Substitutions in a minibinder against a pRiA4b Orf3-like protein

The target was a plasmid pRiA4b Orf3-like domain-containing protein from Acetobacteraceae: MAPAALTATAVRLRITLKGSKPAIWREVLVPTSMTMQTLHQTIQAAMGWWDAHLFEFDVGDERIGMPDPDWDAAGVTPARRVKLASLLRRGVHRFTYLYDFGDHWEHLIEIKREIPLLPGEEVPILLAGERRCPPEDVGSLSGFEDFLDAMADPSHPEHEATTTWYGGPFDPTDMDEPRISGNLAAIARRRQRGKPTRRL

The starting design was an 82-residue minibinder: MKLSRETLEELLEKHREYRREVAENGFNPQKGYPYPKSKVLSVGGVLVELKFNKVVVIESDRNYYVYTHDEFLEMLERLLRE

Folding the sequences together gives this model.
């Protein structure tokens, strides 16, 4: 008689920056055992951001984020204490992720098919995506529209200042996949180092 | 919820300090997160996030308000006169 074996599983997540047109999105494969804190870090990596601002998940009847003991904001569950698998068990397949309350980068997160993980499979990993995310602190979607207008036209009055601020050209169709994949791989490696090494 | 004079003075000092740090350090989001990073202060039942280009005040009921740095400074100075 063997104890019931828990099969490690992953889900495909579709991450869409709400209100972006054309849509800015990513699809990633993530382990269901990850915490919502690690999911936050995964979304940061997938979007090319720097984890420099507050975040919060809204899963309908629960807010999951970064509580502050001195703030006394009831109803915010620490993201490090909630696993993605627990949302799946509750039947949650769609929720929102807000990053940077001031710029209001709100995302729709859609949980797709759950699949078994093979031993040694490195997750999280990028599966697909389109378009470059707005730069940090560019000023919400409207600021991003202004940024794109200025960057696209060398005769725009703000072109030189905006190019200098950004630090180079911006291609809105190039999500910078090598950087995204490298950052996700770093998360995957950190997760593997936290587990017992197996030699087979 | 009312902030004490001591808290308002602390916010004013922290706001000035942050603005000085931004002025000294430059900002290049392409090459990494610019210095200084945003600062979060927990005061009087609200969170105040000082960002490179704006200030966000987040209340316990999840309402939040966005100010320019000048608007936030003017608000603090007005409240200190009251």
């Amino acid at each position: 008689m063997a104890p019931a074996a828990l099969t490690a599983t992953a889900v495909r997540l579709r991450i869409t920056l709400k209100g972006s047109k054309p849509a800015i999105w990513r699809e990633v494969l993530v382990p269901t055992s990850m915490t919502m804190q690690t999911l936050h870090q995964t979304i940061q990596a997938a979007m090319g951001w720097w984890d420099a601002h507050l975040f919060e998940f809204d899963v309908g009847d629960e807010r999951i984020g970064m509580p502050d003991p001195d703030w006394d904001a009831a109803g915010v569950t620490p993201a490090r204490r909630v696993k993605l698998a627990s949302l799946l068990r509750r039947g949650v397949h769609r929720f929102t992720y807000l990053y940077d309350f001031g710029d209001h980068w709100e995302h729709l997160i859609e949980i797709k098919r759950e699949i078994p993980l093979l031993p040694g499979e490195e997750v999280p990993i990028l599966l697909a995506g389109e378009r470059r995310c707005p730069p940090e602190d560019v000023g919400s979607l409207s600021g991003f529209e202004d940024f794109l207008d200025a960057m696209a036209d060398p005769s725009h009055p703000e072109h030189e200042a905006t190019t200098t601020w950004y630090g180079g050209p911006f291609d809105p169709t190039d999500m910078d996949e090598p950087r995204i994949s490298g950052n996700l791989a770093a998360i995957a490696r950190r997760r593997q180092r936290g587990k017992p090494t197996r030699r087979l | 919820m009312k902030l004490s004079r001591e808290t308002l003075e602390e916010l004013l000092e922290k706001h000035r300090e942050y603005r000085r740090e931004v002025a000294e350090n430059g900002f290049n989001p392409q090459k990494g997160y610019p210095y200084p990073k945003s600062k979060v202060l927990s005061v009087g039942g609200v969170l105040v996030e000082l960002k490179f280009n704006k200030v966000v005040v987040i209340e316990s009921d999840r309402n939040y308000y966005v100010y320019t740095h000048d608007e936030f400074l003017e608000m603090l100075e007005r409240l200190l006169r009251e």

The target site consisted mostly of loops. It combined aromatic residues (including Trp50, Trp71, Phe101, and the helical Trp165 and Tyr166) with many acidic ones (including Glu56, Asp68, Asp70, Asp100, Asp103 and Asp137). All structures and binding effects described here were computed, and none was measured.

Each variant was made from, and compared with, the best design so far, called the incumbent. Substituted residues always belong to the binder, and their contact partners to the target.

1. Phe27Tyr and Ser60Pro altered loops of the starting design, which the model could not place reliably on the target. The pair was expected to help and was kept. Tyr27 grazed target Glu136, Asp137 and Trp165, while Pro60 brushed Trp71, Ala73 and Ala74. Such light contacts did not clearly explain the gain.

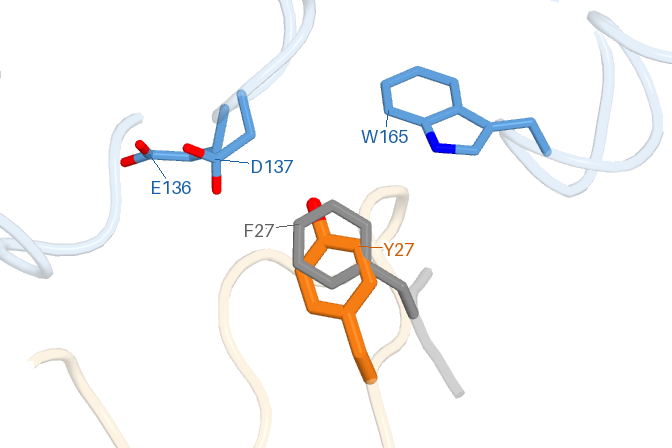
Phe27Tyr is shown near target Glu136, Asp137 and Trp165, with the old side chain gray, the new one orange and target residues blue. Throughout, dashed lines are the polar contacts of just the one model drawn; some don't hold up in repeat predictions, and the text doesn't count them.

2. Tyr35Pro replaced a loop residue with no persistent partner, and Ser42Arg a first-strand residue that skimmed target Asp70 and Trp71. The modelled interaction got stronger, and both were carried forward. Pro35 rested against target Trp50, Ala52 and Glu136, and Arg42 formed a salt bridge with Asp68. Binder Tyr27 also gained a hydrogen bond to the target Glu136 backbone. Better loop packing and charge pairing may both have contributed.

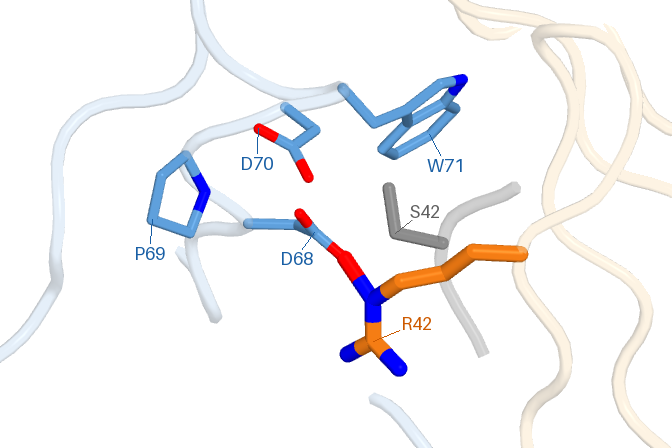
Ser42Arg is shown with target Asp68, Asp70 and Trp71.

3. Lys31Gln and Gly32Leu changed loop residues in marginal contact with target Gly167 and Trp50, respectively. By the model, this variant was less likely to bind, and it was dropped. Gln31 had no lasting contact, and Leu32 reached target Thr164 and Trp165, but binder Pro29 left Trp165 and Tyr166, and Tyr27 lost its bond to Glu136. The loop apparently traded away more than it gained.

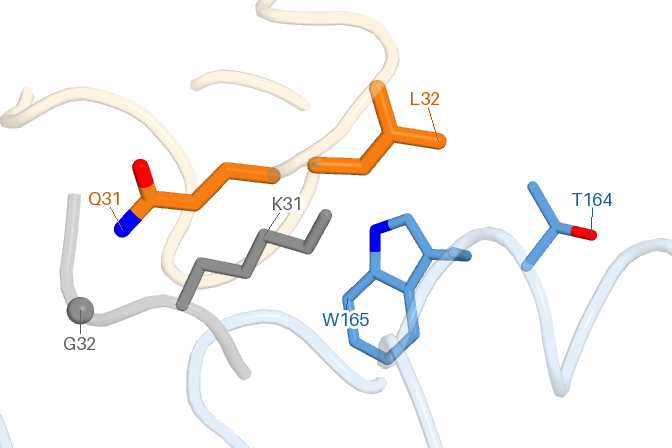
Gly32Leu and Lys31Gln are shown with target Thr164 and Trp165, the old binder overlaid on the new pose.

4. Gln30Arg was combined with the second-strand substitutions Val46Tyr, Leu47Thr and Glu49Arg. Gln30 had hydrogen-bonded to target Tyr166 and Glu49 to the Leu54 backbone, while Leu47 lay against Trp71, which Val46 only grazed. The set was expected to hurt greatly and was discarded. No reliable pose remained, so the damage could not be traced to any one substitution.

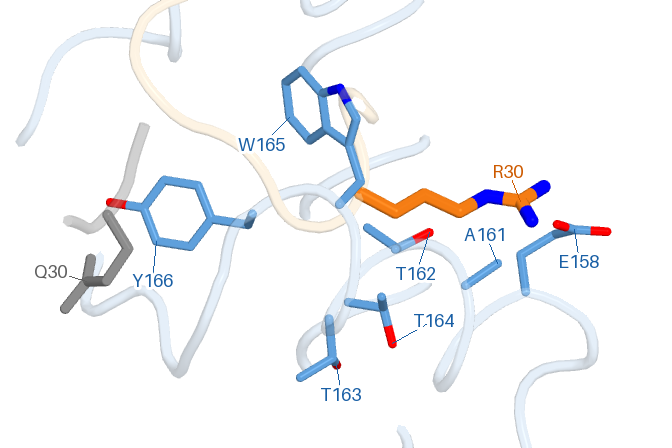
Gln30Arg is shown near target Thr164, Trp165 and Tyr166, the variant overlaid on the earlier pose.

5. Asn28Thr changed a loop residue loosely touching target Trp165, Tyr166 and Gly167, and Val40Tyr a first-strand residue resting on Leu54. The modelled interaction got much stronger, making this the incumbent. Thr28 settled against target Tyr166, Tyr40 stayed on Leu54, and the binder Tyr27 backbone gained a hydrogen bond to Trp165. Branched threonine may have steadied the loop, or tyrosine may have covered Leu54 better.

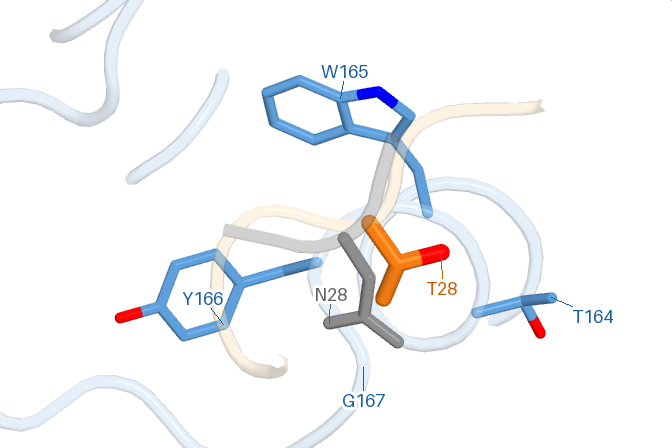
Asn28Thr is shown beside target Trp165, Tyr166 and Gly167.

6. Leu47Thr came with Arg62Lys in the fourth strand. Both old residues had contacted target Trp71, and Arg62 had also formed salt bridges with Glu56 and Asp72. The variant was far less likely to bind, by the model, and was rejected. The pose shifted: Thr47 still met Trp71, but Lys62 lost Asp72 and Trp71 while keeping Glu56. Either threonine's smaller nonpolar surface or the loss of arginine's broad charged group could have been responsible.

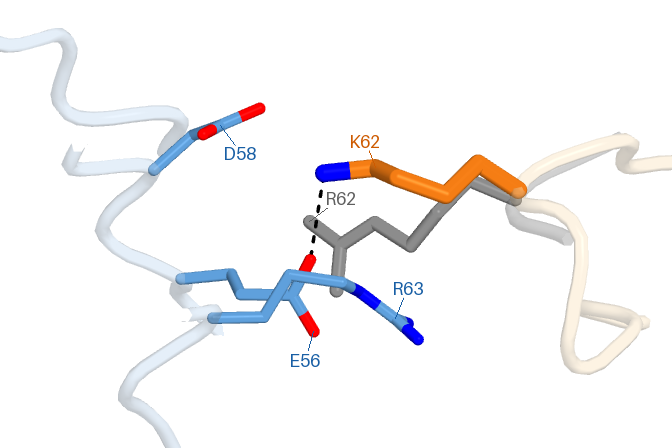
Arg62Lys is shown with target Glu56, Asp58 and Arg63, the old binder overlaid on the new pose.

7. Tyr27Phe removed only the hydroxyl from a residue that lay against, and hydrogen-bonded with, target Glu136 and Trp165. The modelled interaction got much weaker, so tyrosine stayed. Phe27 kept only its packing against Trp165, and binder Thr28 lost contact with target Tyr166. The hydroxyl's bond to the Glu136 backbone probably positioned this whole stretch of loop.

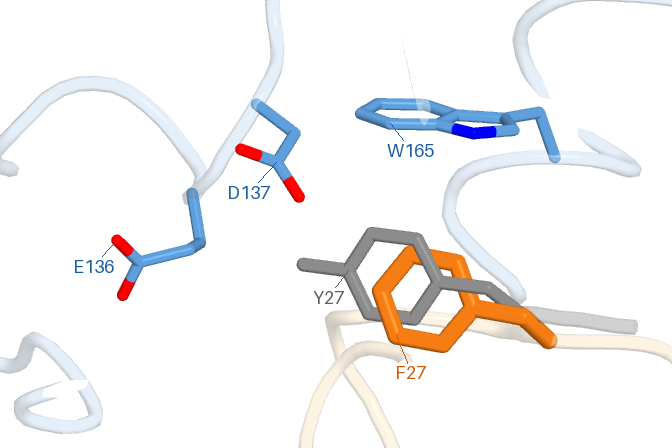
Tyr27Phe is shown with target Glu136, Asp137 and Trp165.

8. Leu47Tyr and Lys51Tyr put aromatic rings on the second strand. Leu47 had leaned on target Trp71, while Lys51 had lain along His53 and formed salt bridges with Asp100, Asp103 and Asp137. The pair was expected to hurt severely and was not kept. The model found no dependable pose, perhaps because of crowding at Trp71, an unpaired acidic cluster, or both.

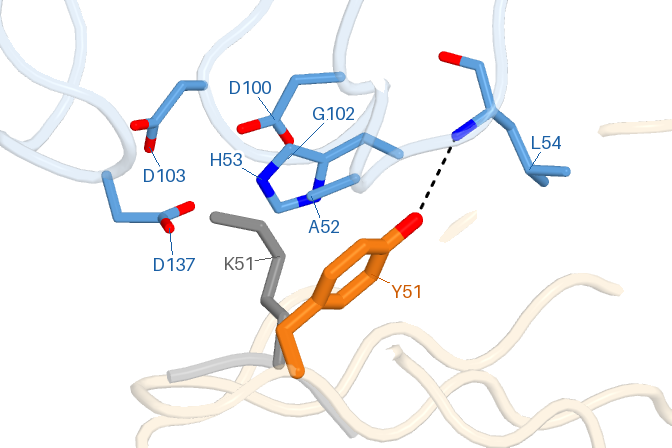
Lys51Tyr is shown with target His53, Asp100, Asp103 and Asp137.

9. Tyr64Val shortened a fourth-strand residue that had contacted target Phe101 and hydrogen-bonded to His104. By the model, the variant was more likely to bind, and it became the incumbent. Val64 kept the Phe101 contact without the hydrogen bond, while binder Val56 reached target Gly102 and binder Arg62 reached Phe101. A compact side chain suited to strands probably let the sheet sit closer.

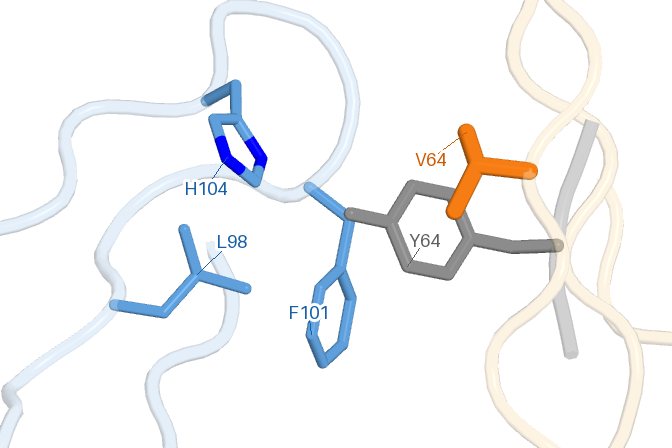
Tyr64Val is shown with target Leu98, Phe101 and His104.

10. Lys14Glu, Gln30Gly, Asn53Asp and Lys54Ala were made together. Helical Lys14 had no stable partner, and Gln30 had bonded backbone to backbone with target Tyr166. Asn53 had hydrogen-bonded to Asp103 and the Asp137 backbone, and Lys54 had engaged Gly102 and Asp103. The set was expected to help and was retained. Gly30 preserved the backbone bond and binder Lys31 gained contact with target Gly167, but Glu14 and Ala54 had no lasting contacts, and Asp53 sat near the like charges of Asp103 and Asp137. These contacts did not explain the improvement.

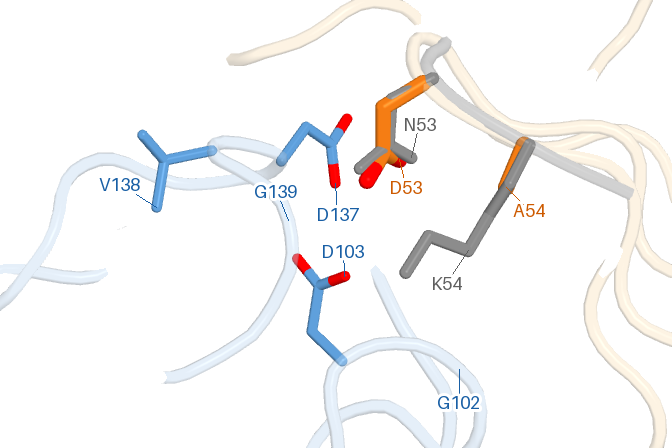
Asn53Asp and Lys54Ala are shown with target Gly102, Asp103 and Asp137.

11. Pro29Met, Gly30Tyr, Leu47Phe and Glu59Met were combined. Pro29 had nestled against target Pro135, Trp165 and Tyr166, Gly30 had bonded to Tyr166, and Leu47 and, faintly, Glu59 had touched Trp71. The modelled interaction got far weaker, and the incumbent stood. Met29, Tyr30 and Phe47 all added contacts, whereas Met59 held none and binder Tyr27 lost its bond to target Glu136. The added bulk may have displaced a more valuable interaction.

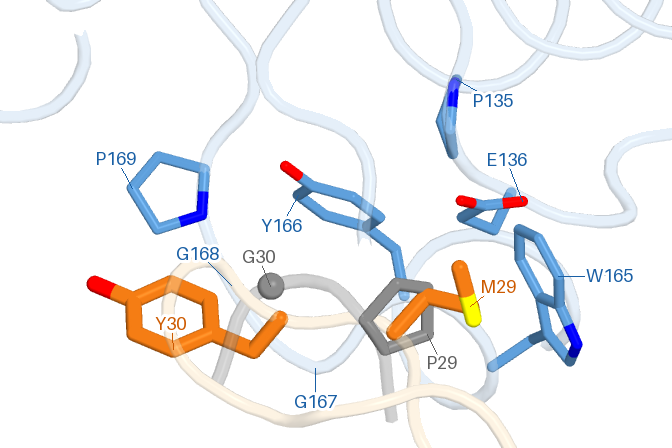
Pro29Met and Gly30Tyr are shown with target Pro135, Glu136, Trp165 and Tyr166.

12. Tyr33Glu and Pro34Leu changed the loop beside target Trp50, which Tyr33 had brushed and Pro34 had pressed against. The modelled interaction was essentially unchanged, and neither was adopted. Glu33 and Leu34 reproduced the old contacts, suggesting a tolerant part of the interface.

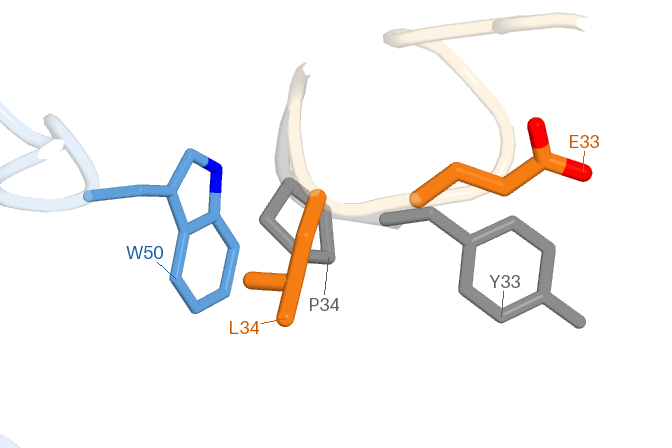
Pro34Leu and Tyr33Glu are shown beside target Trp50.

13. Arg42Glu reversed the charge of a residue that had paired with target Asp68 and lain against Asp70 and Trp71. It was expected to hurt, and arginine stayed. Glu42 kept the packing but lost the salt bridge and brought negative charge close to Asp70, which probably accounted for the decline.

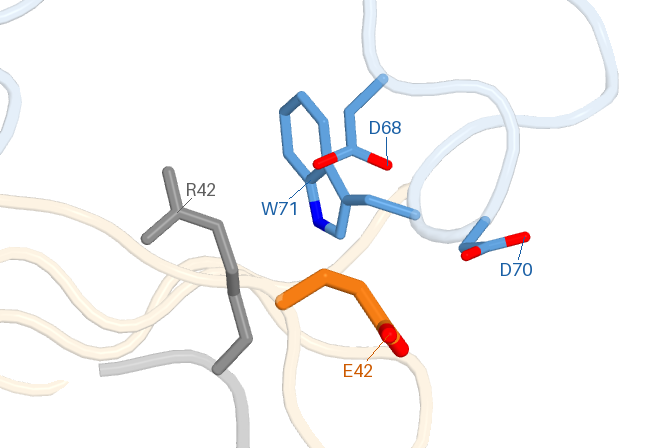
Arg42Glu is shown with target Asp68, Asp70 and Trp71.

14. Pro34Glu altered a contact with target Trp50, and Lys51Ser replaced the partner of His53, Asp100, Asp103 and Asp137. The model made this variant less likely to bind, and it was set aside. Glu34 still met Trp50, but Ser51 only grazed His53 and formed no salt bridges. Losing lysine's reach and charge was the likelier cause, though it was not tested alone.

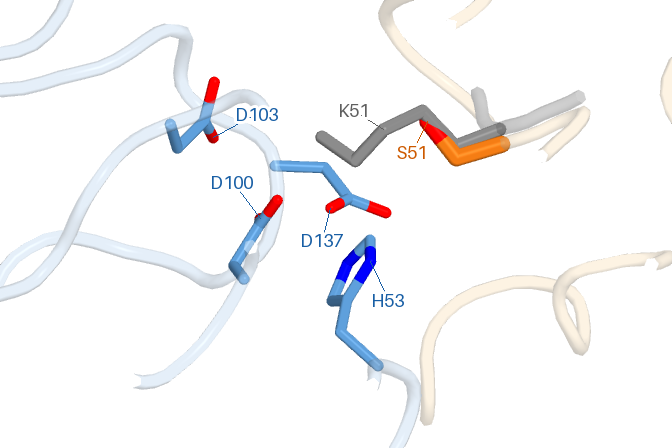
Lys51Ser is shown with target His53, Asp100, Asp103 and Asp137.

15. Lys31Phe and Arg42Phe exchanged positive charges for rings. Lys31 had touched target Gly167, and Arg42 had engaged Asp68, Asp70 and Trp71. The modelled interaction got weaker, and both were dropped. The rings preserved the packing but not the Asp68 salt bridge, again suggesting that charge mattered at position 42.

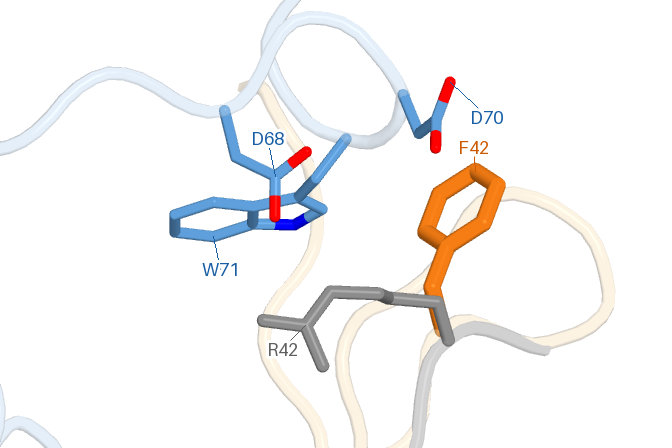
Arg42Phe is shown with target Asp68, Asp70 and Trp71.

16. Leu47Ile and Ile58Val changed residues on neighbouring strands that both contacted target Trp71, with Ile58 also meeting Phe101. The pair was expected to hurt greatly and was rejected. Ile47 and Val58 kept those partners, but binder Phe52 came away from target Asp137 and Trp165. Small changes in shape may have altered how the sheet was seated.

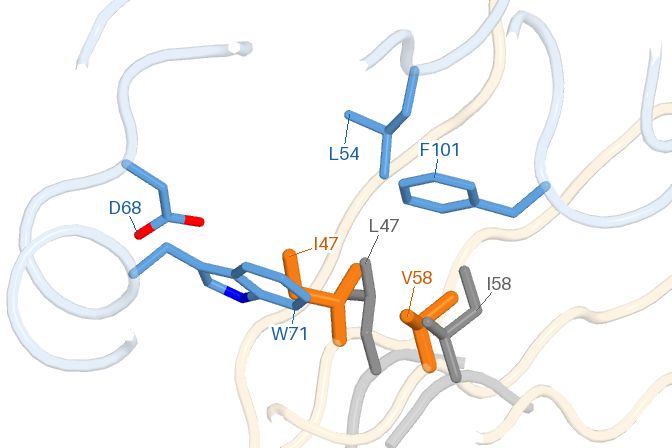
Ile58Val and Leu47Ile are shown with target Leu54, Trp71 and Phe101.

17. Glu14Phe, Tyr27Phe, Gly30Arg and Leu47Lys were made together. Glu14 had no regular partner, Tyr27 had held target Glu136 and Trp165, Gly30 had bonded to Tyr166, and Leu47 had rested on Trp71. By the model, the variant was much less likely to bind, and it was discarded. Lys47 still met Trp71, but Phe14 and Phe27 made no lasting contact, and Arg30 only skimmed Tyr166 and Gly167. The missing hydroxyl probably contributed, as in variant 7.

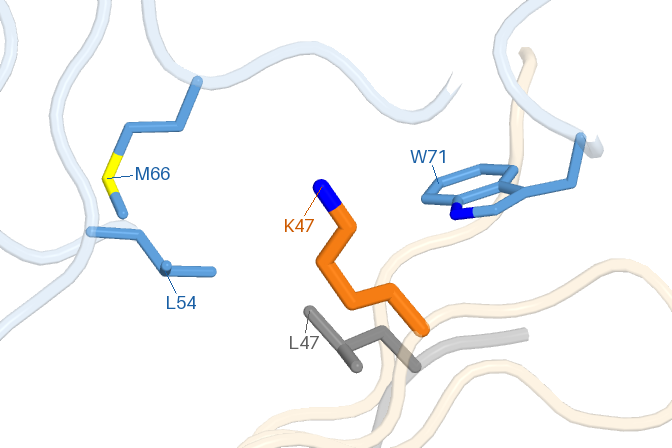
Leu47Lys is shown with target Leu54, Met66 and Trp71.

The best design overall was variant 10, which had a confidently modelled interface and was predicted to be far more likely to bind than the start. It carried Lys14Glu, Phe27Tyr, Asn28Thr, Gln30Gly, Tyr35Pro, Val40Tyr, Ser42Arg, Asn53Asp, Lys54Ala, Ser60Pro and Tyr64Val.

Its sequence was: MKLSRETLEELLEEHREYRREVAENGYTPGKGYPPPKSKYLRVGGVLVELKFDAVVVIEPDRNVYVYTHDEFLEMLERLLRE

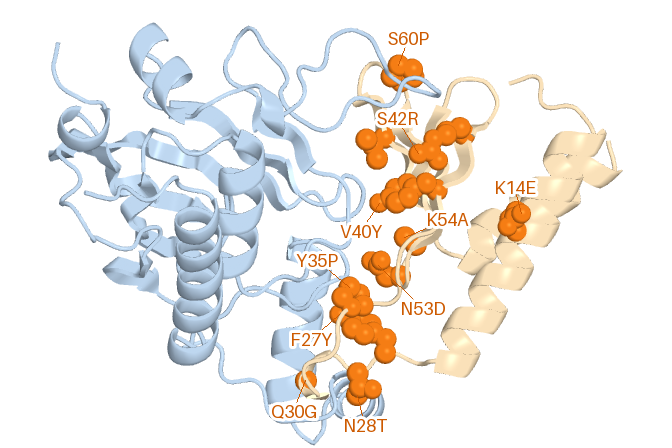
The final complex is shown with the target pale blue, the binder pale orange and side chains that differ from the start as orange spheres.

The predictions favored a binder loop anchored by tyrosine at position 27, its hydroxyl bonded to the target Glu136 backbone, with compact residues at 28 to 30 beside target Trp165 and Tyr166. They also favored long, positive side chains facing the target's acids: arginine at 42 and, on evidence from combined substitutions, lysine at 51 and arginine at 62. Against target Trp71 and Phe101, the preferred binder residues were aliphatic: Leu47, Ile58 and Val64. Every variant that replaced Leu47 fared far worse, although none changed it alone. By the model, the changes to avoid were removing the Tyr27 hydroxyl, adding bulk at positions 29 to 32, giving up those salt bridges, and reshaping the side chains at 47 and 58.